Mutations in a minibinder against a Miltoncostaea universal stress protein

The target is a universal stress protein from Miltoncostaea.

Target sequence: MTTAYHHIACCLDDSDAARRALEEARRLRAIGEGRLSLVHVAQFPLPYAIGFGAPQPNPADLLDAARGWLEETAADVPEASPVLLEGYPPAETCAWAADNAVDLIICAAHRSLPQRLALGSFAHYMVNHAPCPVLVLRARPQAEGRR

Starting binder sequence: HRKFKAIVDYDEDGRVIITAQVKLPDEEFKNVMDELGAEYDAPGKFKKKFPKGTTPAEAFAVIDKAIN

Structure prediction before any mutation:
């Protein structure tokens, strides 16, 4: 049987783990030459840590920065389309995937250095709630300690 | 495509290990594991270690083909 996916969603943030997930998403997309979406969720309401001890950022400016980052990242991936969402990242990603006939979600296990047996909250939500198959990538041992 | 979940990890030598979870009838689940040469992990879960140099995408494609 052919393992062609018609619409792959790759979950992106500015982490090295997400960049590695994107590399694999591009390889999987190339098999079937389907659609590839680079999905980023600007988290709203803002985490309290962003505004702690500093003036509150303008939400529109934060969205513009996220959009600029996403478009810059997508410029290096001509086969993909950027998708900027707003809200609670795992729930918005799942809802969008269901509404857009996504048939594979690819994400990183952790935003930062992963624990061997645990998933971060985003990946944990994806595994339990995604409307389609999910590929979760943990970091390579070499990438974590020996780059 | 059948819904399944795949977690990619690595062994000490950098070989890809996939832990896959899928809901299949027992006989079909056994047949998938036998075809892959995979190791039983838990109910509905199996683990497959791939040769050195196999990428996560290549490994995932092998698992997906065996399940679907």
């Amino acid at each position: 049987m052919t393992t062609a996916y018609h619409h792959i969603a790759c979950c992106l943030d500015d982490s090295d783990a997400a960049r590695r997930a994107l590399e694999e998403a591009r390889r999987l997309r190339a098999i079937g030459e389907g659609r590839l979406s680079l999905v980023h969720v600007a988290q709203f309401p803002l985490p309290y840590a962003i505004g702690f001890g500093a003036p509150q950022p303008n939400p529109a400016d934060l969205l513009d920065a996220a959009r600029g980052w996403l478009e810059e990242t997508a410029a290096d991936v001509p086969e993909a389309s950027p998708v900027l969402l707003e809200g609670y990242p795992p729930a918005e990603t799942c809802a969008w995937a269901a509404d857009n006939a996504v048939d594979l979600i690819i994400c990183a296990a952790h935003r930062s250095l992963p624990q061997r047996l645990a998933l971060g909250s985003f990946a944990h939500y994806m595994v339990n709630h995604a409307p389609c198959p999910v590929l979760v990538l943990r970091a390579r041992p070499q990438a974590e300690g020996r780059r | 495509h059948r819904k399944f979940k795949a977690i990619v990890d690595y062994d000490e030598d950098g070989r890809v290990i996939i832990t896959a979870q899928v809901k299949l009838p027992d006989e079909e689940f056994k047949n998938v594991m036998d075809e892959l040469g995979a190791e039983y992990d838990a109910p509905g879960k199996f683990k497959k270690k791939f040769p050195k140099g196999t990428t996560p995408a290549e490994a995932f494609a092998v698992i997906d083909k065996a399940i679907n």

All structures and effects on binding described here are computed predictions, and none has been measured.

Step 1. Predicted binding to the target after Y10L is greatly reduced. In the binder's first strand, Tyr10 lies against the target's Ala139, Arg140 and Pro141, whereas leucine only grazes Arg140. The binder's His1 also loses contact with target Thr3 and Tyr5. A broad aromatic ring probably covers this target loop in a way that a shorter, branched side chain cannot. The starting design remains the parent.

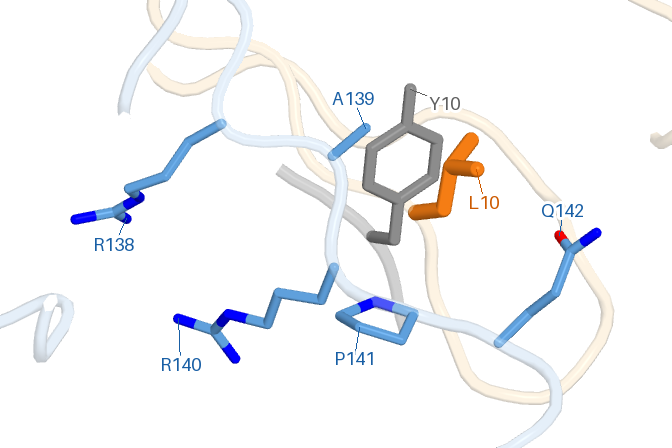
Y10L beside target Arg138 to Gln142, with the old side chain in gray, the new one in orange and target residues in blue. The close-ups each come from a single predicted structure, whose polar contacts are dashed; a bond that most other predictions lack is treated as absent in the text.

Step 2. If K5R is applied to the binder, binding is predicted to go up. Lys5, in the first strand, rests against target Val127 and hydrogen-bonds to its backbone. Arginine keeps these interactions, adds hydrogen bonds to the backbone of target Ala130 and Cys132, and touches target Val134, although binder His1 leaves target Thr3. The branched guanidinium group appears well suited to bridging the backbone carbonyls where a target helix gives way to a loop. K5R is carried forward in the new parent.

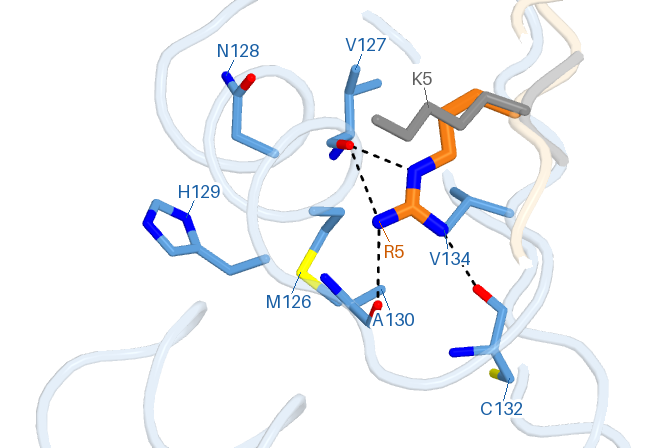
K5R with target Val127, Ala130, Cys132 and Val134.

Step 3. With K65T, predicted affinity for the target is maintained. Lys65, in the binder's second helix, touches target Met1, while threonine instead forms a hydrogen bond with target Thr3. One contact with the target's N-terminal loop seems to be worth about as much as the other, and the mutation is not kept.

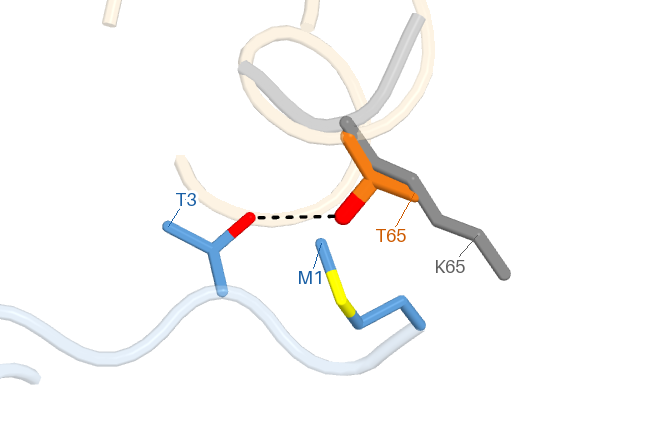
K65T with target Met1 and Thr3.

Step 4. In silico, V8I should lower affinity for the target. Val8, in the binder's first strand, forms backbone hydrogen bonds with target Val136 and Arg138, and its side chain meets target Leu137. Isoleucine retains all of this and also reaches target Leu135. The added contact brings no benefit, perhaps because the extra methylene crowds a space that valine already fills. Val8 is retained.

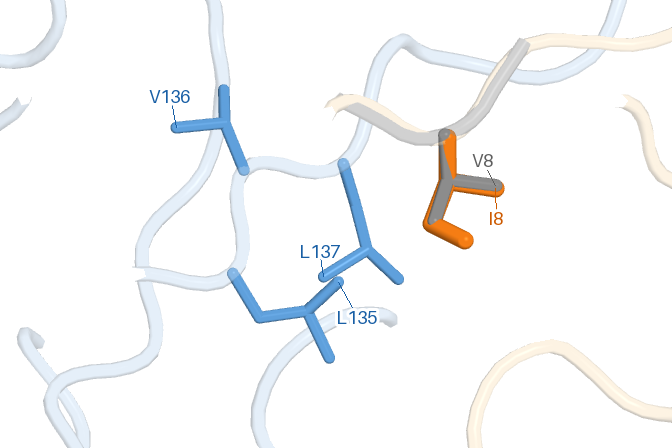
V8I with target Leu135, Val136 and Leu137.

Step 5. As a result of V8F, predicted affinity decreases sharply. The binder can no longer be placed on the target with confidence, so no new contacts can be described. Together with step 4, this suggests that there is little spare room beside target Leu137, and that a bulky ring may disturb the pairing of the binder and target strands. The parent is unchanged.

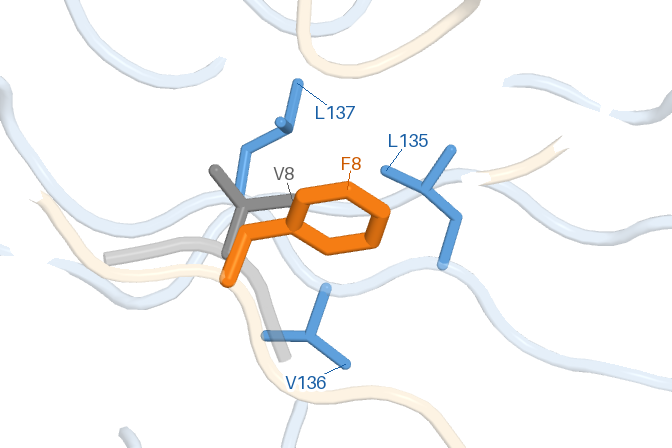
V8F with target Leu135, Val136 and Leu137.

Step 6. Carrying F60V, the binder is expected to bind much more weakly than the parent. Phe60 projects from the second helix into a hydrophobic patch formed by target Tyr5, Leu28, Leu104 and Leu135. Valine reaches only Leu135, which binder Val8 now also touches. The smaller side chain presumably leaves most of the patch uncovered, and the mutation is discarded.

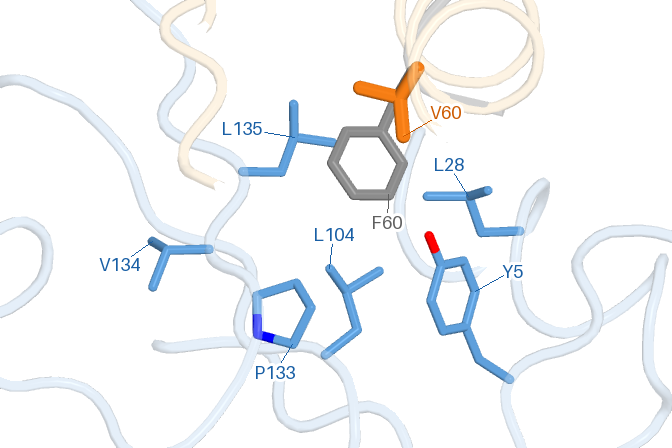
F60V with target Tyr5, Leu28, Leu104 and Leu135.

Step 7. Predicted binding after Y10L, this time in the parent containing Arg5, is greatly reduced. Tyrosine's contacts with target Ala139, Arg140 and Pro141 give way to a marginal approach to target Arg20. Binder Val8 gains target Leu135, but binder Arg5 loses target Cys132 and Val134, and binder Phe60 loses target Leu28. The result agrees with step 1 and suggests that the ring helps to seat the whole binder. Tyr10 stays.

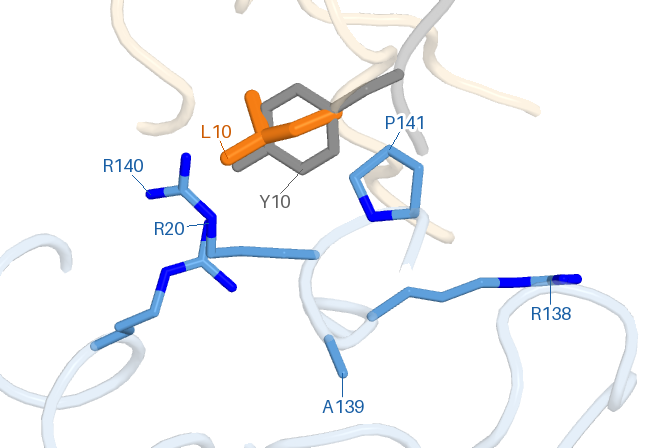
Y10L with target Arg20 and Arg138 to Pro141.

Step 8. If A57L is applied, binding is predicted to go down steeply. Ala57, near the start of the binder's second helix, sits against Glu24, Arg27 and Leu28 of a target helix, and its backbone hydrogen-bonds to Glu24. Leucine keeps only the contacts with Arg27 and Leu28. Binder Ile7, Pro56 and Phe60 also part from target Arg138, Leu137 and Leu28, respectively. The larger side chain probably wedges the helices apart, and it is not adopted.

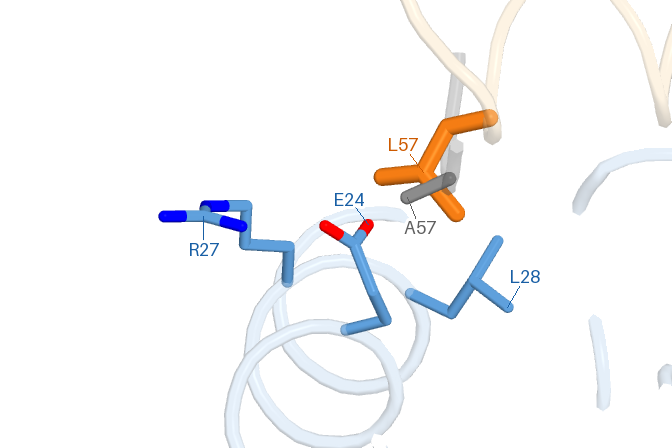
A57L with target Glu24, Arg27 and Leu28.

Step 9. With P56A, predicted affinity for the target is worsened. Pro56, at the start of the binder's second helix, contacts target Glu24 and Leu137. Alanine stays against Glu24 and can donate a backbone hydrogen bond to it, which proline cannot, but it no longer reaches Leu137. The new bond apparently fails to make up for the fit and rigidity of the proline ring. Pro56 is retained.

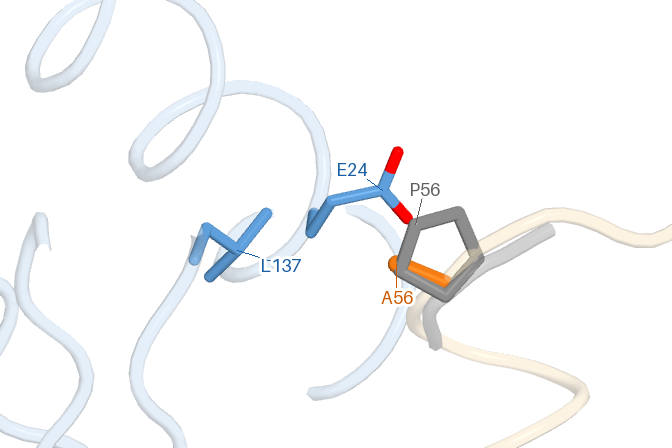
P56A with target Glu24 and Leu137.

Step 10. In silico, A57N should lower affinity substantially. Asparagine preserves alanine's backbone hydrogen bond to target Glu24 and its contacts with target Arg27 and Leu28, but no longer nestles against Glu24. Binder Ile7 shifts from target Arg138 to Val136, and binder Pro56 loses target Leu137. Because polar asparagine and nonpolar leucine cause similar losses, size is the likelier problem at this position. The parent keeps Ala57.

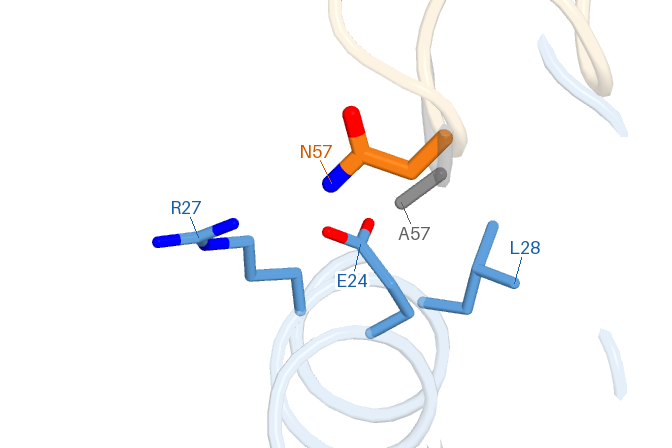
A57N with target Glu24, Arg27 and Leu28.

Step 11. After R2I, predicted affinity holds. Arg2 lies in the binder's N-terminal loop and only brushes target Pro133, as does the isoleucine that replaces it. With so little of the side chain engaged, exchanging a positive charge for a hydrophobic group seems to matter little. The mutation is not carried forward.

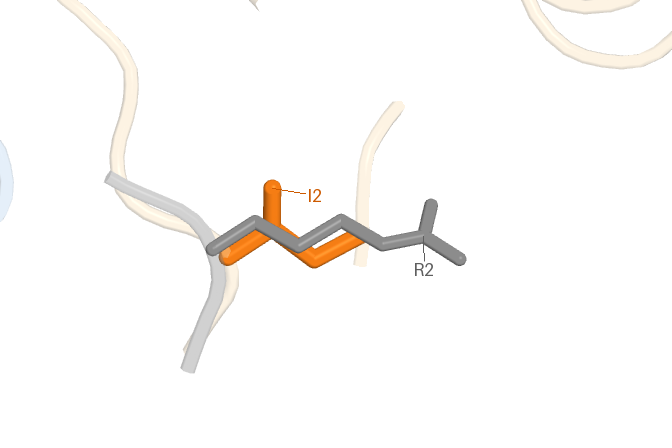
R2I, with no target residue close enough to be drawn.

Step 12. Carrying Q21F, the binder is expected to bind much as the parent does. Gln21, in the binder's second strand, makes only glancing contact with target Val127, and phenylalanine finds no stable partner on the target. Elsewhere, binder Ala61 replaces binder Asp64 against target Thr3. Position 21 appears too peripheral for an aromatic ring to help, and the parent is unchanged.

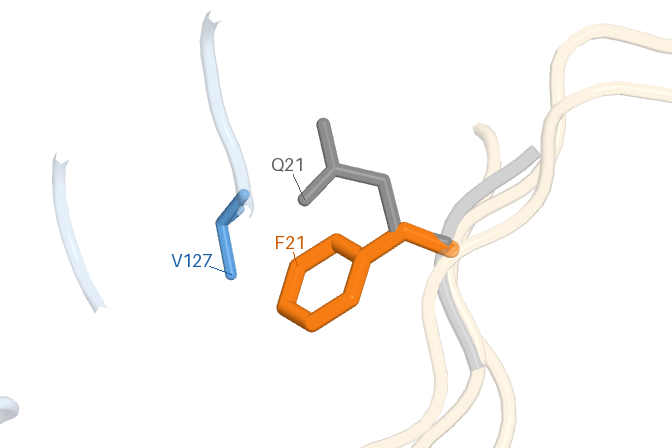
Q21F with target Val127.

Step 13. Predicted binding to the target after D64S is improved. Asp64, in the binder's second helix, touches target Thr3 and Tyr5 and hydrogen-bonds to Tyr5. Serine gives up Thr3 but keeps both interactions with Tyr5, and binder His1 gains a hydrogen bond to the backbone of target Ala4. A small, neutral hydroxyl may supply the Tyr5 bond at a lower desolvation cost than a carboxylate, although the contacts alone do not establish the cause. D64S joins K5R in the new parent.

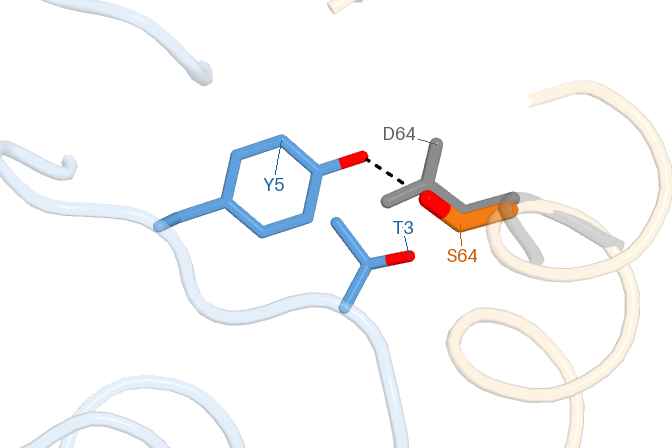
D64S with target Thr3 and Tyr5.

Step 14. If D9E is applied, binding is predicted to stay flat. Asp9, in the binder's first strand, lies against target Arg138 and forms a salt bridge with it. The longer glutamate keeps the contact but not the bridge. That particular ion pair may therefore contribute little, though both residues place a negative charge near the arginine. Asp9 is left in place.

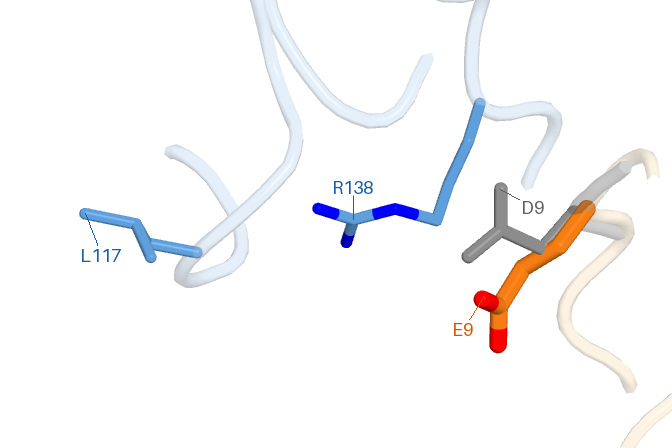
D9E with target Leu117 and Arg138.

Step 15. With F60Y, predicted affinity for the target is worsened. Tyrosine retains the contacts of Phe60 with target Tyr5, Leu28, Leu104 and Leu135, and adds a hydrogen bond to Tyr5. The contacts do not account for the decline. One possibility is that the hydroxyl is costly to accommodate in a snug, largely nonpolar site, even with a bonding partner. The parent keeps Phe60.

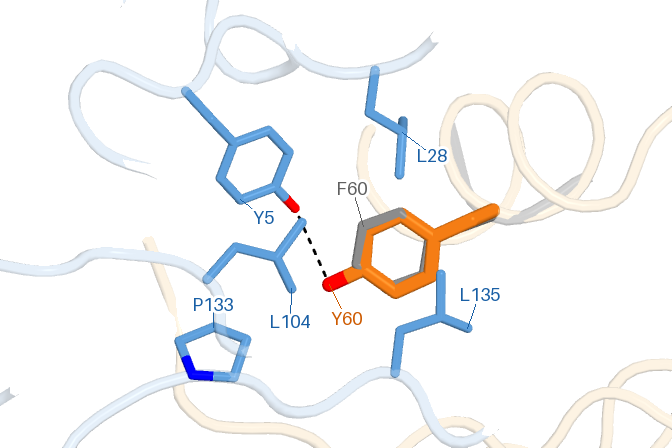
F60Y with target Tyr5, Leu28, Leu104 and Leu135.

Step 16. In silico, P56L should lower affinity. Leucine touches target Glu24 and Leu137, as proline does, but the neighboring binder residues suffer: Ala57 loses its backbone hydrogen bond to target Glu24, Thr55 leaves target Arg27, and Tyr10 leaves target Ala139. Binder His1 and Val8 gain contacts with target Asp103 and Leu135, respectively. Since both a smaller and a larger replacement fare worse, proline's compact, rigid shape probably sets the position of the helix end. The mutation is discarded.

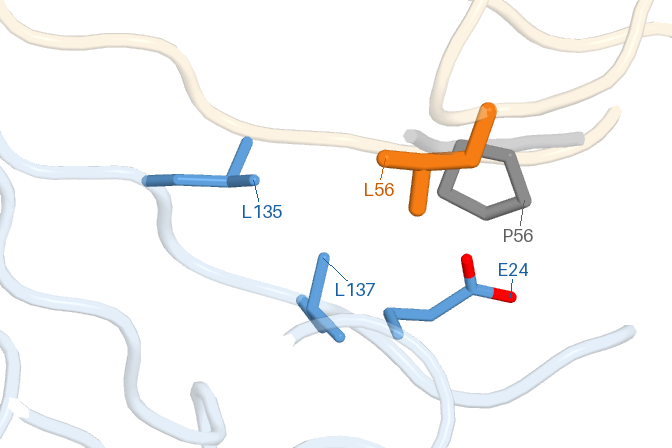
P56L with target Glu24, Leu135 and Leu137.

Step 17. Following D11E, predicted affinity holds. Asp11, in the binder's first strand, only skims target Pro141, and glutamate does the same. Binder Lys3 and Lys65 pick up contacts with target Cys132 and Thr3, respectively, without evident benefit. A conservative change at the margin of the interface seems to be tolerated, and the parent stays as it is.

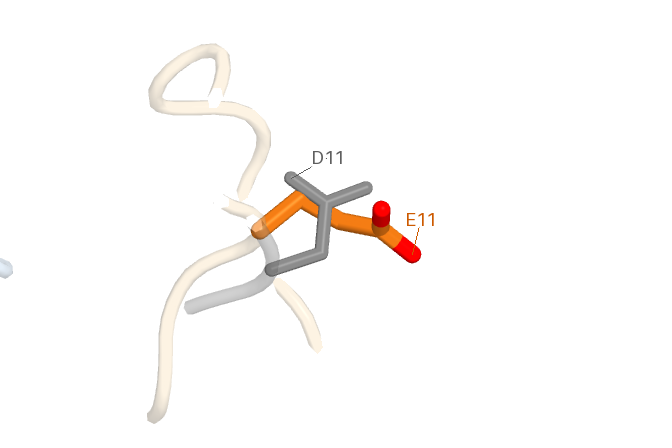
D11E, with no target residue near enough to be shown.

Step 18. Carrying F60W, the binder is expected to bind far more weakly than the parent. Tryptophan keeps phenylalanine's contacts with target Tyr5, Leu28, Leu104 and Leu135, extends to target Pro133 and Val134, and hydrogen-bonds to Tyr5. Binder His1 loses its bond to the backbone of target Ala4. The wider contact may reflect crowding: valine seems too small for this site, and tyrosine and tryptophan too large or too polar. Phe60 is retained.

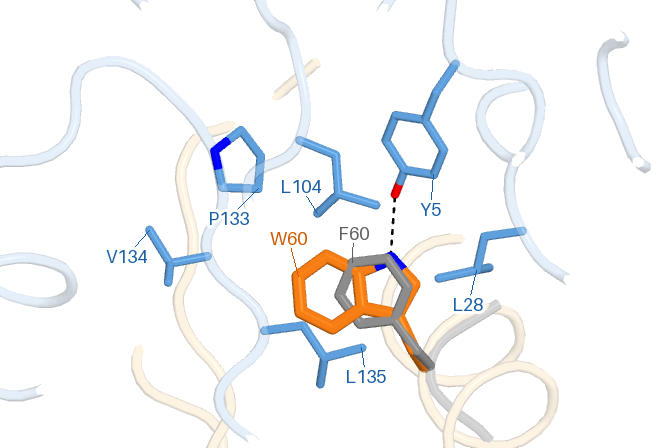
F60W with target Tyr5, Leu28, Leu104 and Pro133 to Leu135.

Step 19. Predicted binding to the target after A61L is essentially unchanged. Ala61, in the binder's second helix, has no persistent contact with the target, whereas leucine reaches target Tyr5, Leu28 and Ile31. Binder Lys3 and Lys65 gain target Cys132 and Thr3, respectively, but binder Ala57 no longer sits against target Glu24. The added hydrophobic contact may be offset by a looser fit at the start of the helix. The mutation is not kept.

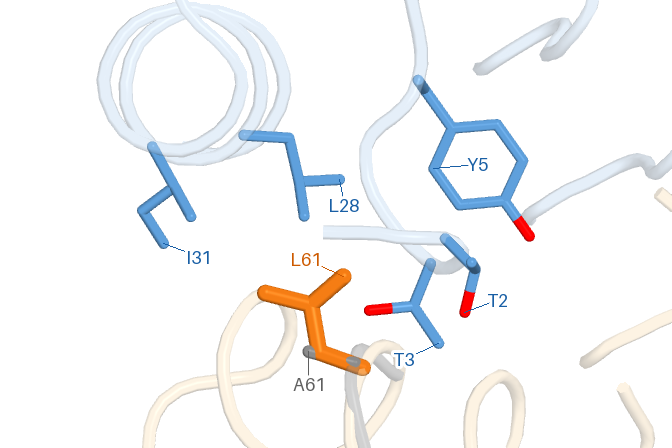
A61L with target Tyr5, Leu28 and Ile31.

The best design overall carries K5R and D64S. It is predicted to bind far better than the starting design, and its interface is modelled with confidence.

Final binder sequence: HRKFRAIVDYDEDGRVIITAQVKLPDEEFKNVMDELGAEYDAPGKFKKKFPKGTTPAEAFAVISKAIN

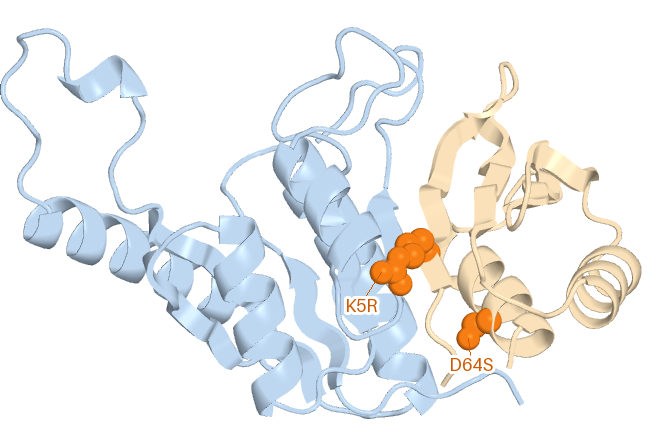
The final complex, with the target in pale blue, the binder in pale orange and the side chains that differ from the start as orange spheres.

For this target, the predictions favor a binder strand that pairs with target Val134 to Arg138 through the backbone of Phe4, Ala6 and Val8. Along that strand, they favor compact valine at position 8, the tyrosine ring at position 10 against target Ala139 to Pro141, and arginine at position 5, which in the final model bonds to the backbone of target Val127 and Ala130.

In the binder's second helix, they favor proline at position 56 and small alanine at 57, both close to target Glu24. Phenylalanine is preferred at 60, against target Tyr5, Leu28, Leu104 and Leu135, and neutral serine is preferred to aspartate at 64, beside target Tyr5. The mutations tried at binder positions 2, 9, 11, 21, 61 and 65 make little predicted difference.

The changes to avoid are larger side chains at binder positions 8 and 57, leucine at 10, and replacement of Pro56 or Phe60. At these closely fitted positions, the predictions favor matching the shape of the target surface over adding contacts or hydrogen bonds.